Mutating a minibinder against a DUF1330 domain-containing protein

Our target is a DUF1330 domain-containing protein from Bacteroidota, or possibly one domain of it: MLYYTQVVFVKQGQEDAFHAFEDQVLPLLQQYRGELIYRVRPAESSVITTTMGLPYEIHLVTFPTRADFEAYRDDPQRRQYMGLKDQSIERVILIEGTAL

Our starting design is a 93-residue minibinder: MSEAARRAIIVALIVLDFIDEFPGADEVLAIVPVDPRGDLSVAVGGYRPGRRGREPLDPREVEAASRRIARRHGVRPTRAQLDALRAGDHSLT

Predicted complex (target, then binder):
């Protein structure tokens, strides 16, 4: 089981492009046995302190195997939307938890 | 301090050090074990945007930086973790 915690920072003014990107790619998780455990959009007032700007969304996702994750990552439909990702995302911090 | 808190701090410091060294990276990936009972191992790497799409960071430079940064915080990456940093866009969105 692979566990991914993702913290997403969105470029100011590009929130709609980010939502359009998510609308296309997040539904693809299920085709590769991916599970979106939570997806939160913290209110600005809930961010007590930051040195990295405001996180826009925080996700927890699981995949049964690395091959499942790699197949999702390389999915042709997902890859066709990378322009929306590049337009909208300022930074992603991704933490992958793996079994030893 | 709990072992889980110590591990979380080490991972956070490794990510922050990577961001400082590679400020142009728009994706940072840290690979960690989920079982808290084993030794902590951490590999860190990233991706940067290019004018014609996403551009991978140099794999040799990333591996060297990952080893150096992890050692600074008293841990080491495994070969499996370093191999997993190769290639591609690793973001979920």
């Amino acid at each position: 089981m692979l566990y991914y915690t993702q913290v997403v920072f969105v470029k100011q003014g590009q929130e709609d492009a980010f939502h359009a990107f998510e609308d296309q790619v997040l539904p693809l998780l299920q085709q590769y046995r991916g599970e979106l455990i939570y997806r939160v959009r913290p209110a600005e007032s809930s961010v007590i302190t930051t040195t990295m700007g405001l996180p826009y969304e925080i996700h927890l996702v699981t995949f049964p195997t690395r091959a499942d994750f790699e197949a999702y990552r390389d999915d042709p439909q997902r890859r066709q939307y990378m322009g929306l990702k590049d337009q909208s995302i300022e930074r992603v911090i991704l933490i992958e938890g793996t079994a030893l | 301090m709990s072992e889980a808190a110590r591990r979380a701090i080490i991972v956070a410091l490794i990510v922050l050090d990577f961001i400082d060294e590679f400020p142009g990276a728009d994706e940072v990936l840290a690979i960690v074990p989920v079982d808290p009972r084993g030794d902590l191992s951490v590999a860190v790497g990233g991706y940067r945007p290019g004018r014609r799409g996403r551009e991978p960071l140099d794999p040799r430079e990333v591996e060297a930086a990952s080893r150096r940064i992890a050692r600074r915080h008293g841990v080491r990456p495994t070969r499996a973790q370093l191999d997993a940093l190769r290639a591609g866009d690793h973001s979920l969105t």

The site centers on a target strand running from E90 to G97, with a hydrophobic middle, V92 through I95, between the charged R91 and E96. Nearby are a loop carrying T51 and M52, and helices bearing aromatic and basic side chains. Every structure and change in binding we discuss is computed, with nothing measured at the bench.

Each round makes one mutation in the binder and compares it with the parent, the best design so far. The starting design has no reliable placement on the target, so we cannot say what its residues touch.

We begin with L92R, in a binder loop. Predicted affinity decreases. The variant has no reliable placement either, so we can only suspect that a charge is a poor substitute for a hydrophobic side chain here. We keep leucine.

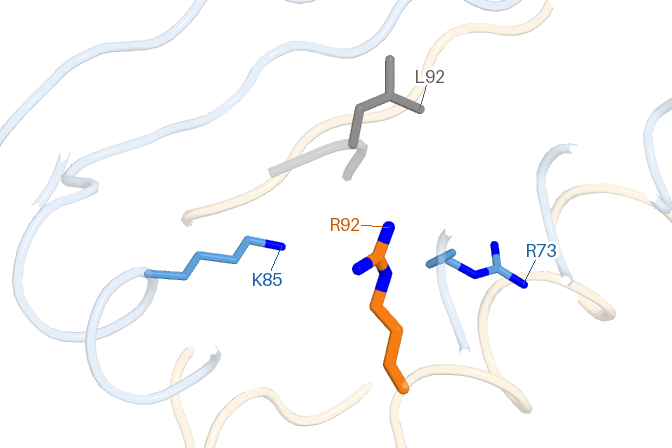
L92R near target R73 and K85, with the old binder overlaid on the new pose, the old side chain gray, the new one orange and target residues blue. In every panel, a dashed line is a polar contact in that particular model; the text goes by what most predictions agree on, which may be fewer bonds.

P23Y replaces a loop proline with a large aromatic residue. The modelled interaction gets weaker, and the pose stays uncertain. Proline's rigidity may help shape this loop, and it stays.

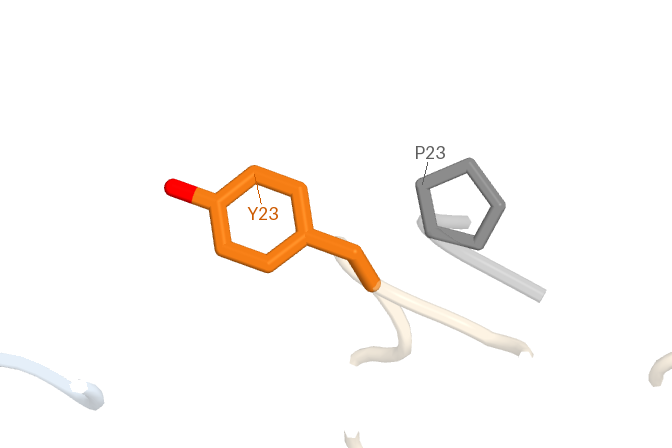
P23Y, with no target residue near enough to draw.

In the binder's first strand, A30R swaps a methyl group for a long, positive side chain. This lowers predicted affinity, so we drop it. Crowding is possible, but there are no trustworthy contacts to check.

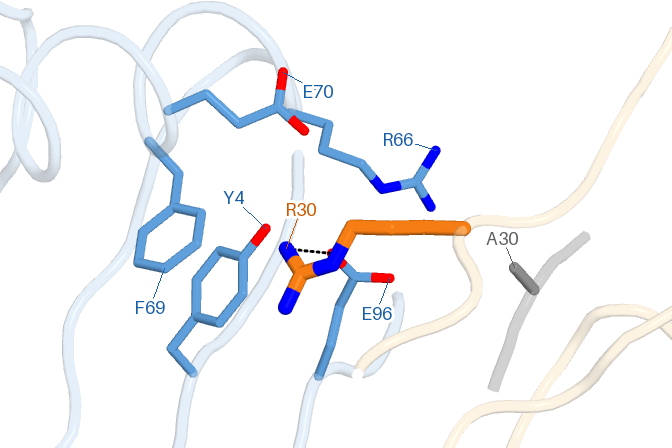
A30R, with the old binder overlaid on the new pose, among target Y4, R66, F69, E70 and E96.

I19K puts a charge in place of a hydrophobic residue on the first helix. Predicted affinity falls, with the placement still unresolved. Perhaps the helix needs a nonpolar surface here, and we retain isoleucine.

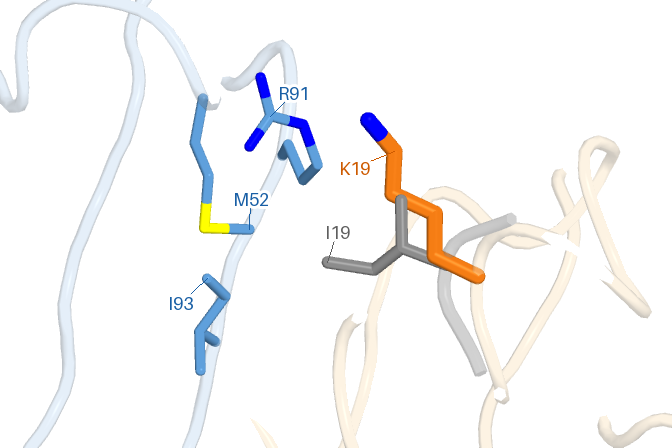
I19K beside target M52, R91 and I93.

Back on the strand, V28S makes the side chain small and polar. The result is a weaker modelled interaction, again without a clear pose. Valine, which we keep, favors strands more than serine does, and that could account for it.

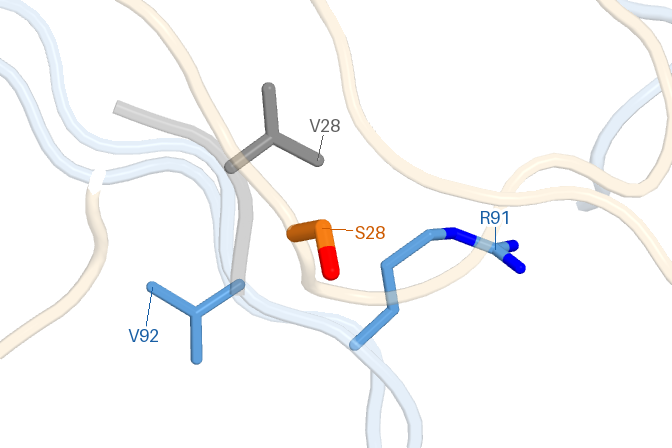
V28S beside target R91 and V92.

Next door, E27L trades a negative charge for a hydrophobic group. Predicted affinity decreases and glutamate stays. No dependable contacts tell us why.

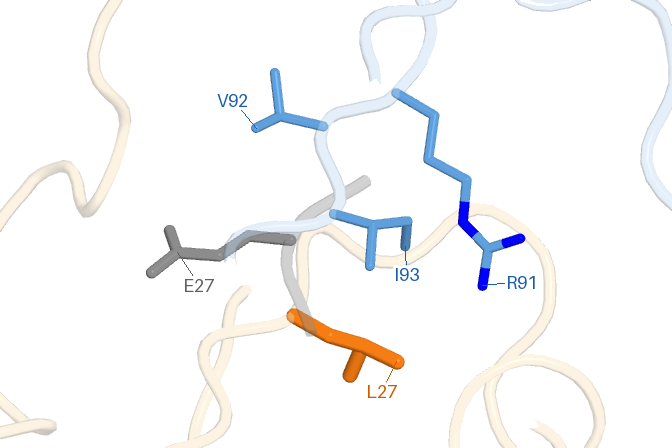
E27L, with the old binder overlaid on the new pose, near target R91, V92 and I93.

V11A trims a side chain on the first helix. Predicted affinity is about the same, so the parent stands. The alanine makes no consistent contact with the target, and the lost bulk seems to matter little in this background.

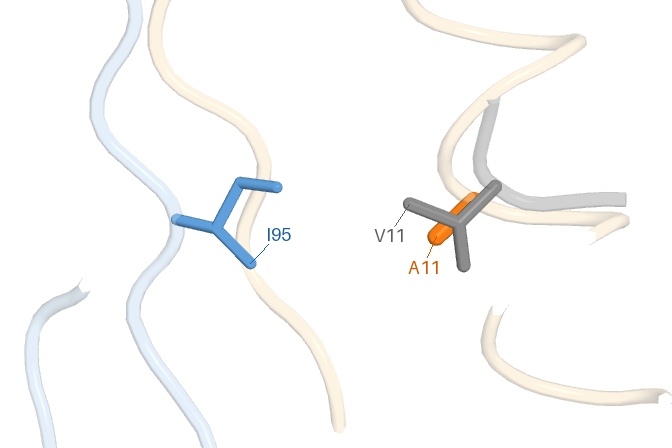
V11A near target I95.

A30E tries a negative charge on the strand. The modelled interaction weakens, the pose is unsettled, and we keep alanine. Since both arginine and glutamate lose here, the trouble may be size, or charge of either sign.

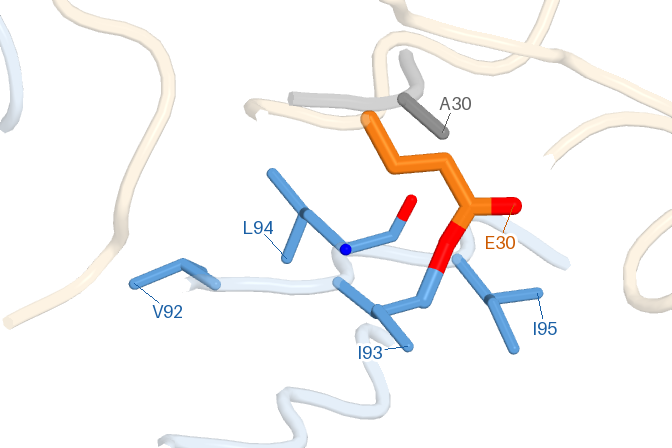
A30E, with the old binder overlaid on the new pose, along target V92 to I95.

V11M gives the first helix a longer, flexible side chain. We see no real change in predicted affinity, and valine remains. The methionine rests against target I95, but with alanine and methionine both neutral, this position appears tolerant of size.

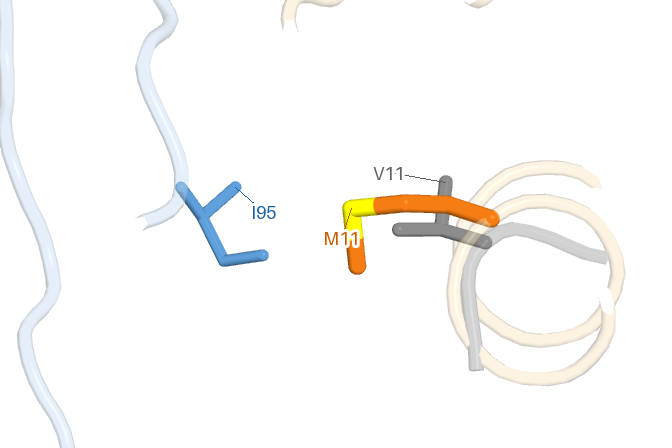
V11M beside target I95.

V34M makes the same exchange on the strand. The modelled interaction holds level. The methionine lies against target Y3, G97 and T98, and its backbone hydrogen-bonds to that of T98. These plausible contacts bring no clear gain, so the parent is unchanged.

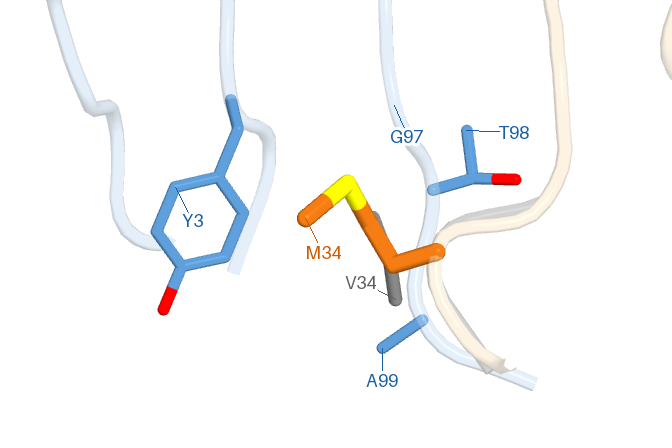
V34M among target Y3, G97, T98 and A99.

L29M replaces a branched side chain in mid-strand with an unbranched one. Predicted affinity increases sharply, and this becomes the parent. The binder now has a well-defined pose, with M29 against target L94 and E96. Methionine's flexibility may let it fit where leucine cannot, allowing the binder and target strands to pair.

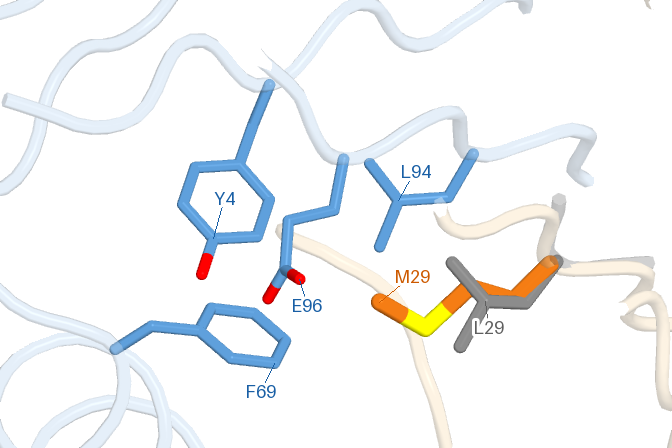
L29M among target Y4, F69, L94 and E96.

On this new parent, V28I enlarges a residue whose backbone hydrogen-bonds to the backbone of target V92 and L94. Predicted affinity hardly moves, and we stay with valine. Isoleucine preserves those bonds and adds contact with target R91. Both residues favor strands, which probably matters more than the extra carbon.

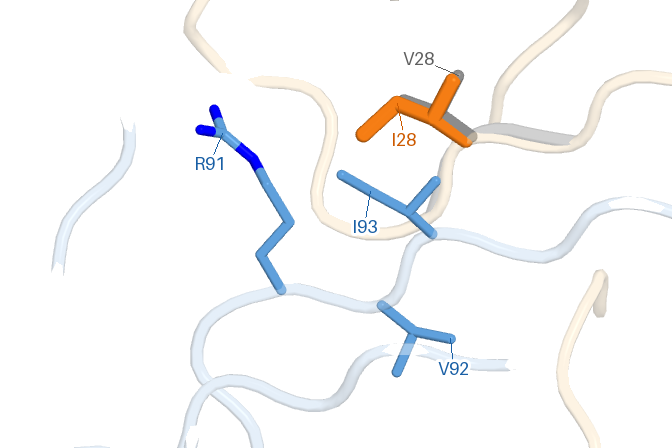
V28I beside target R91, V92 and I93.

E27S removes the glutamate that forms a salt bridge with target K85. The modelled interaction is about as strong as before, and the mutation is not carried forward. Serine only grazes target V92, so the bridge looks dispensable. With leucine losing in the earlier background, polarity may matter more here than charge.

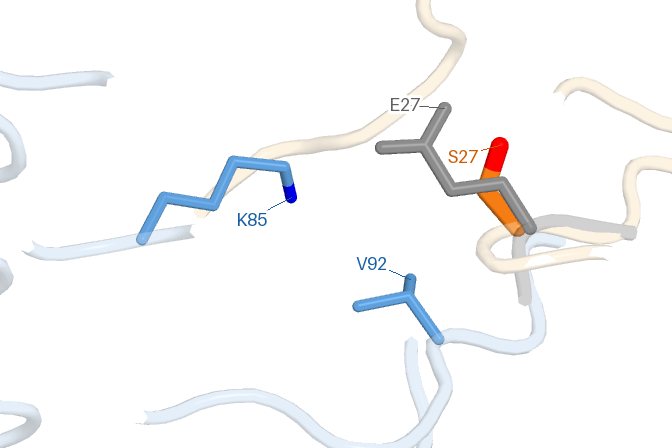
E27S near target K85 and V92.

V15M lengthens a helix residue that just brushes target I93. Predicted affinity stays level, so valine is retained. Methionine reaches target I93 and I95, and binder V28 gains contact with I93, but binder V11 loses its contact with I95. The gains and the loss may cancel.

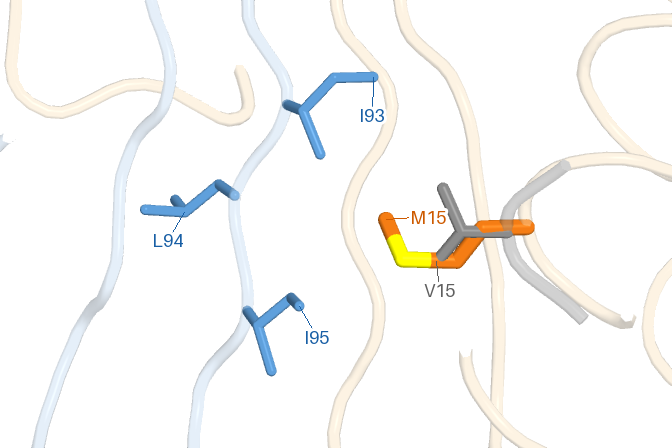
V15M beside target I93, L94 and I95.

I31Q puts a polar amide on the strand, where isoleucine leans against target E96. The modelled interaction gets much weaker, and we discard the change. The binder no longer has a reliable placement at all. Isoleucine's nonpolar bulk and preference for strands probably help hold the pairing together.

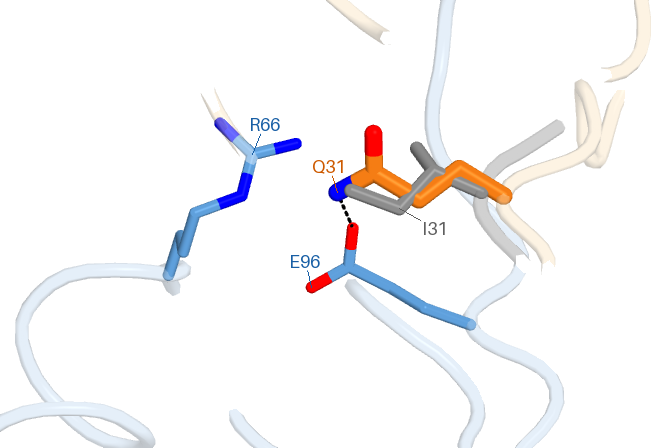
I31Q near target R66 and E96.

L16E introduces a charge on the first helix, where leucine touches target M52. Predicted affinity increases, and E16 joins M29 in the parent. Glutamate still lies against M52 and adds a hydrogen bond to target T51. It seems to suit this mixed loop, offering a carbon stem to the methionine and a polar tip to the threonine.

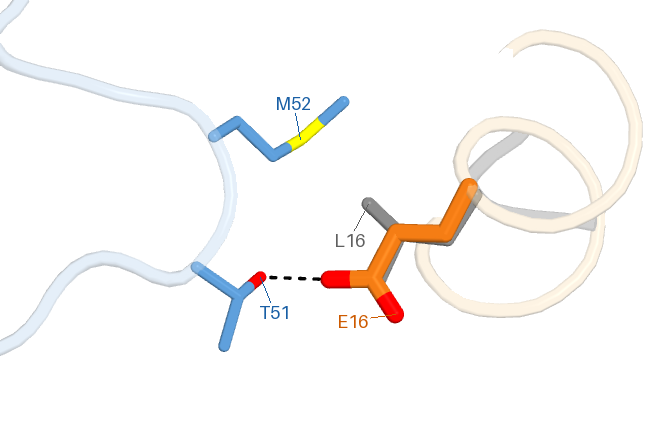
L16E beside target T51 and M52.

P33D changes a strand residue that only skims target T98. The modelled interaction gets stronger, so we carry D33 forward too. Aspartate touches T98 just as lightly, while binder V15 loses contact with target I93, and binder I19 with target R91. The contacts do not explain the gain, though removing proline might relax the strand.

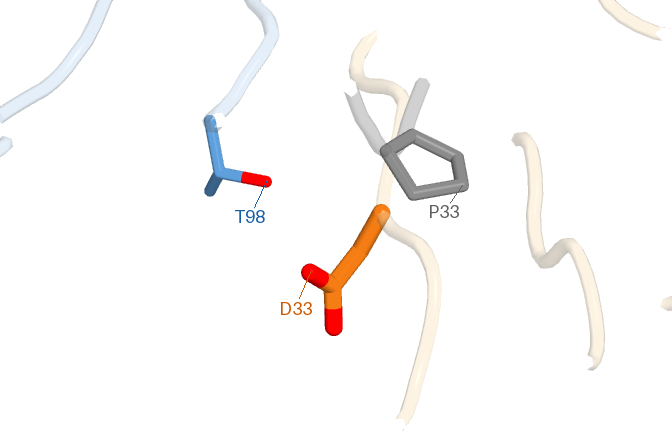
P33D near target T98.

I31F places an aromatic ring where isoleucine meets target E96. Predicted affinity decreases, and isoleucine stays. Phenylalanine keeps that contact and also reaches target R66, so touching more is not enough. Taken with glutamine, this suggests a preference for a compact hydrophobic side chain that branches near the backbone.

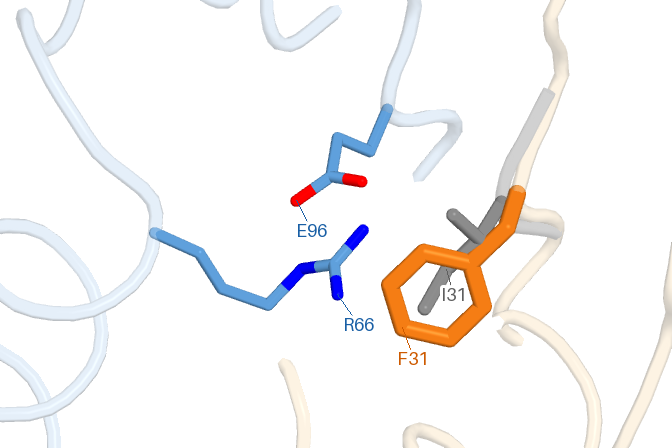
I31F beside target R66 and E96.

The best design overall carries L16E, L29M and P33D, with a confidently modelled interface and far higher predicted affinity than the start: MSEAARRAIIVALIVEDFIDEFPGADEVMAIVDVDPRGDLSVAVGGYRPGRRGREPLDPREVEAASRRIARRHGVRPTRAQLDALRAGDHSLT

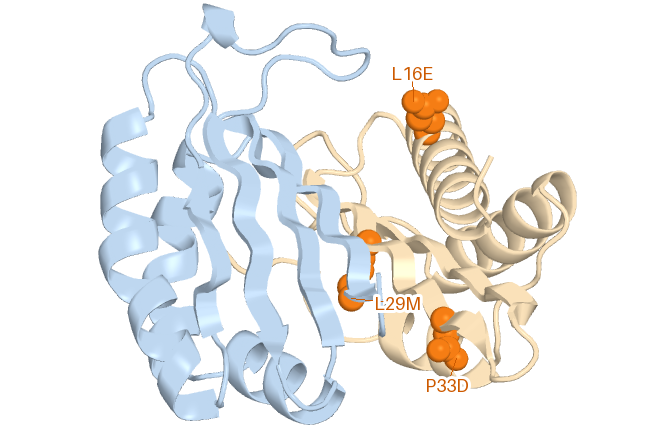
The whole final complex, with the target pale blue, the binder pale orange and the side chains from L16E, L29M and P33D as orange spheres.

So what does this target want? The predictions favor a binder strand that pairs with its own, with binder D26, V28, A30 and V32 making backbone hydrogen bonds along target V92, L94 and E96. Beside it, hydrophobic V11 and I19 on the binder's helix cover target I95, I93 and M52. The binder's tail meets the target's helices, with the acidic D89 forming salt bridges to target R78, R79 and K85, and the hydrophobic L92 nestling against target Q6, V61, F69 and L94.

For side chains, the predictions favor flexible methionine at binder position 29, isoleucine at 31, valine or isoleucine at 28, and small alanine at 30. They prefer aspartate to proline at 33, and glutamate to leucine at 16, although E16's contacts do not persist in the final model. Above all, they argue against glutamine at 31, and less strongly against phenylalanine there. More tentatively, because those poses are uncertain, they disfavor long charged residues at 19, 30 and 92, serine at 28, leucine at 27 and tyrosine at 23.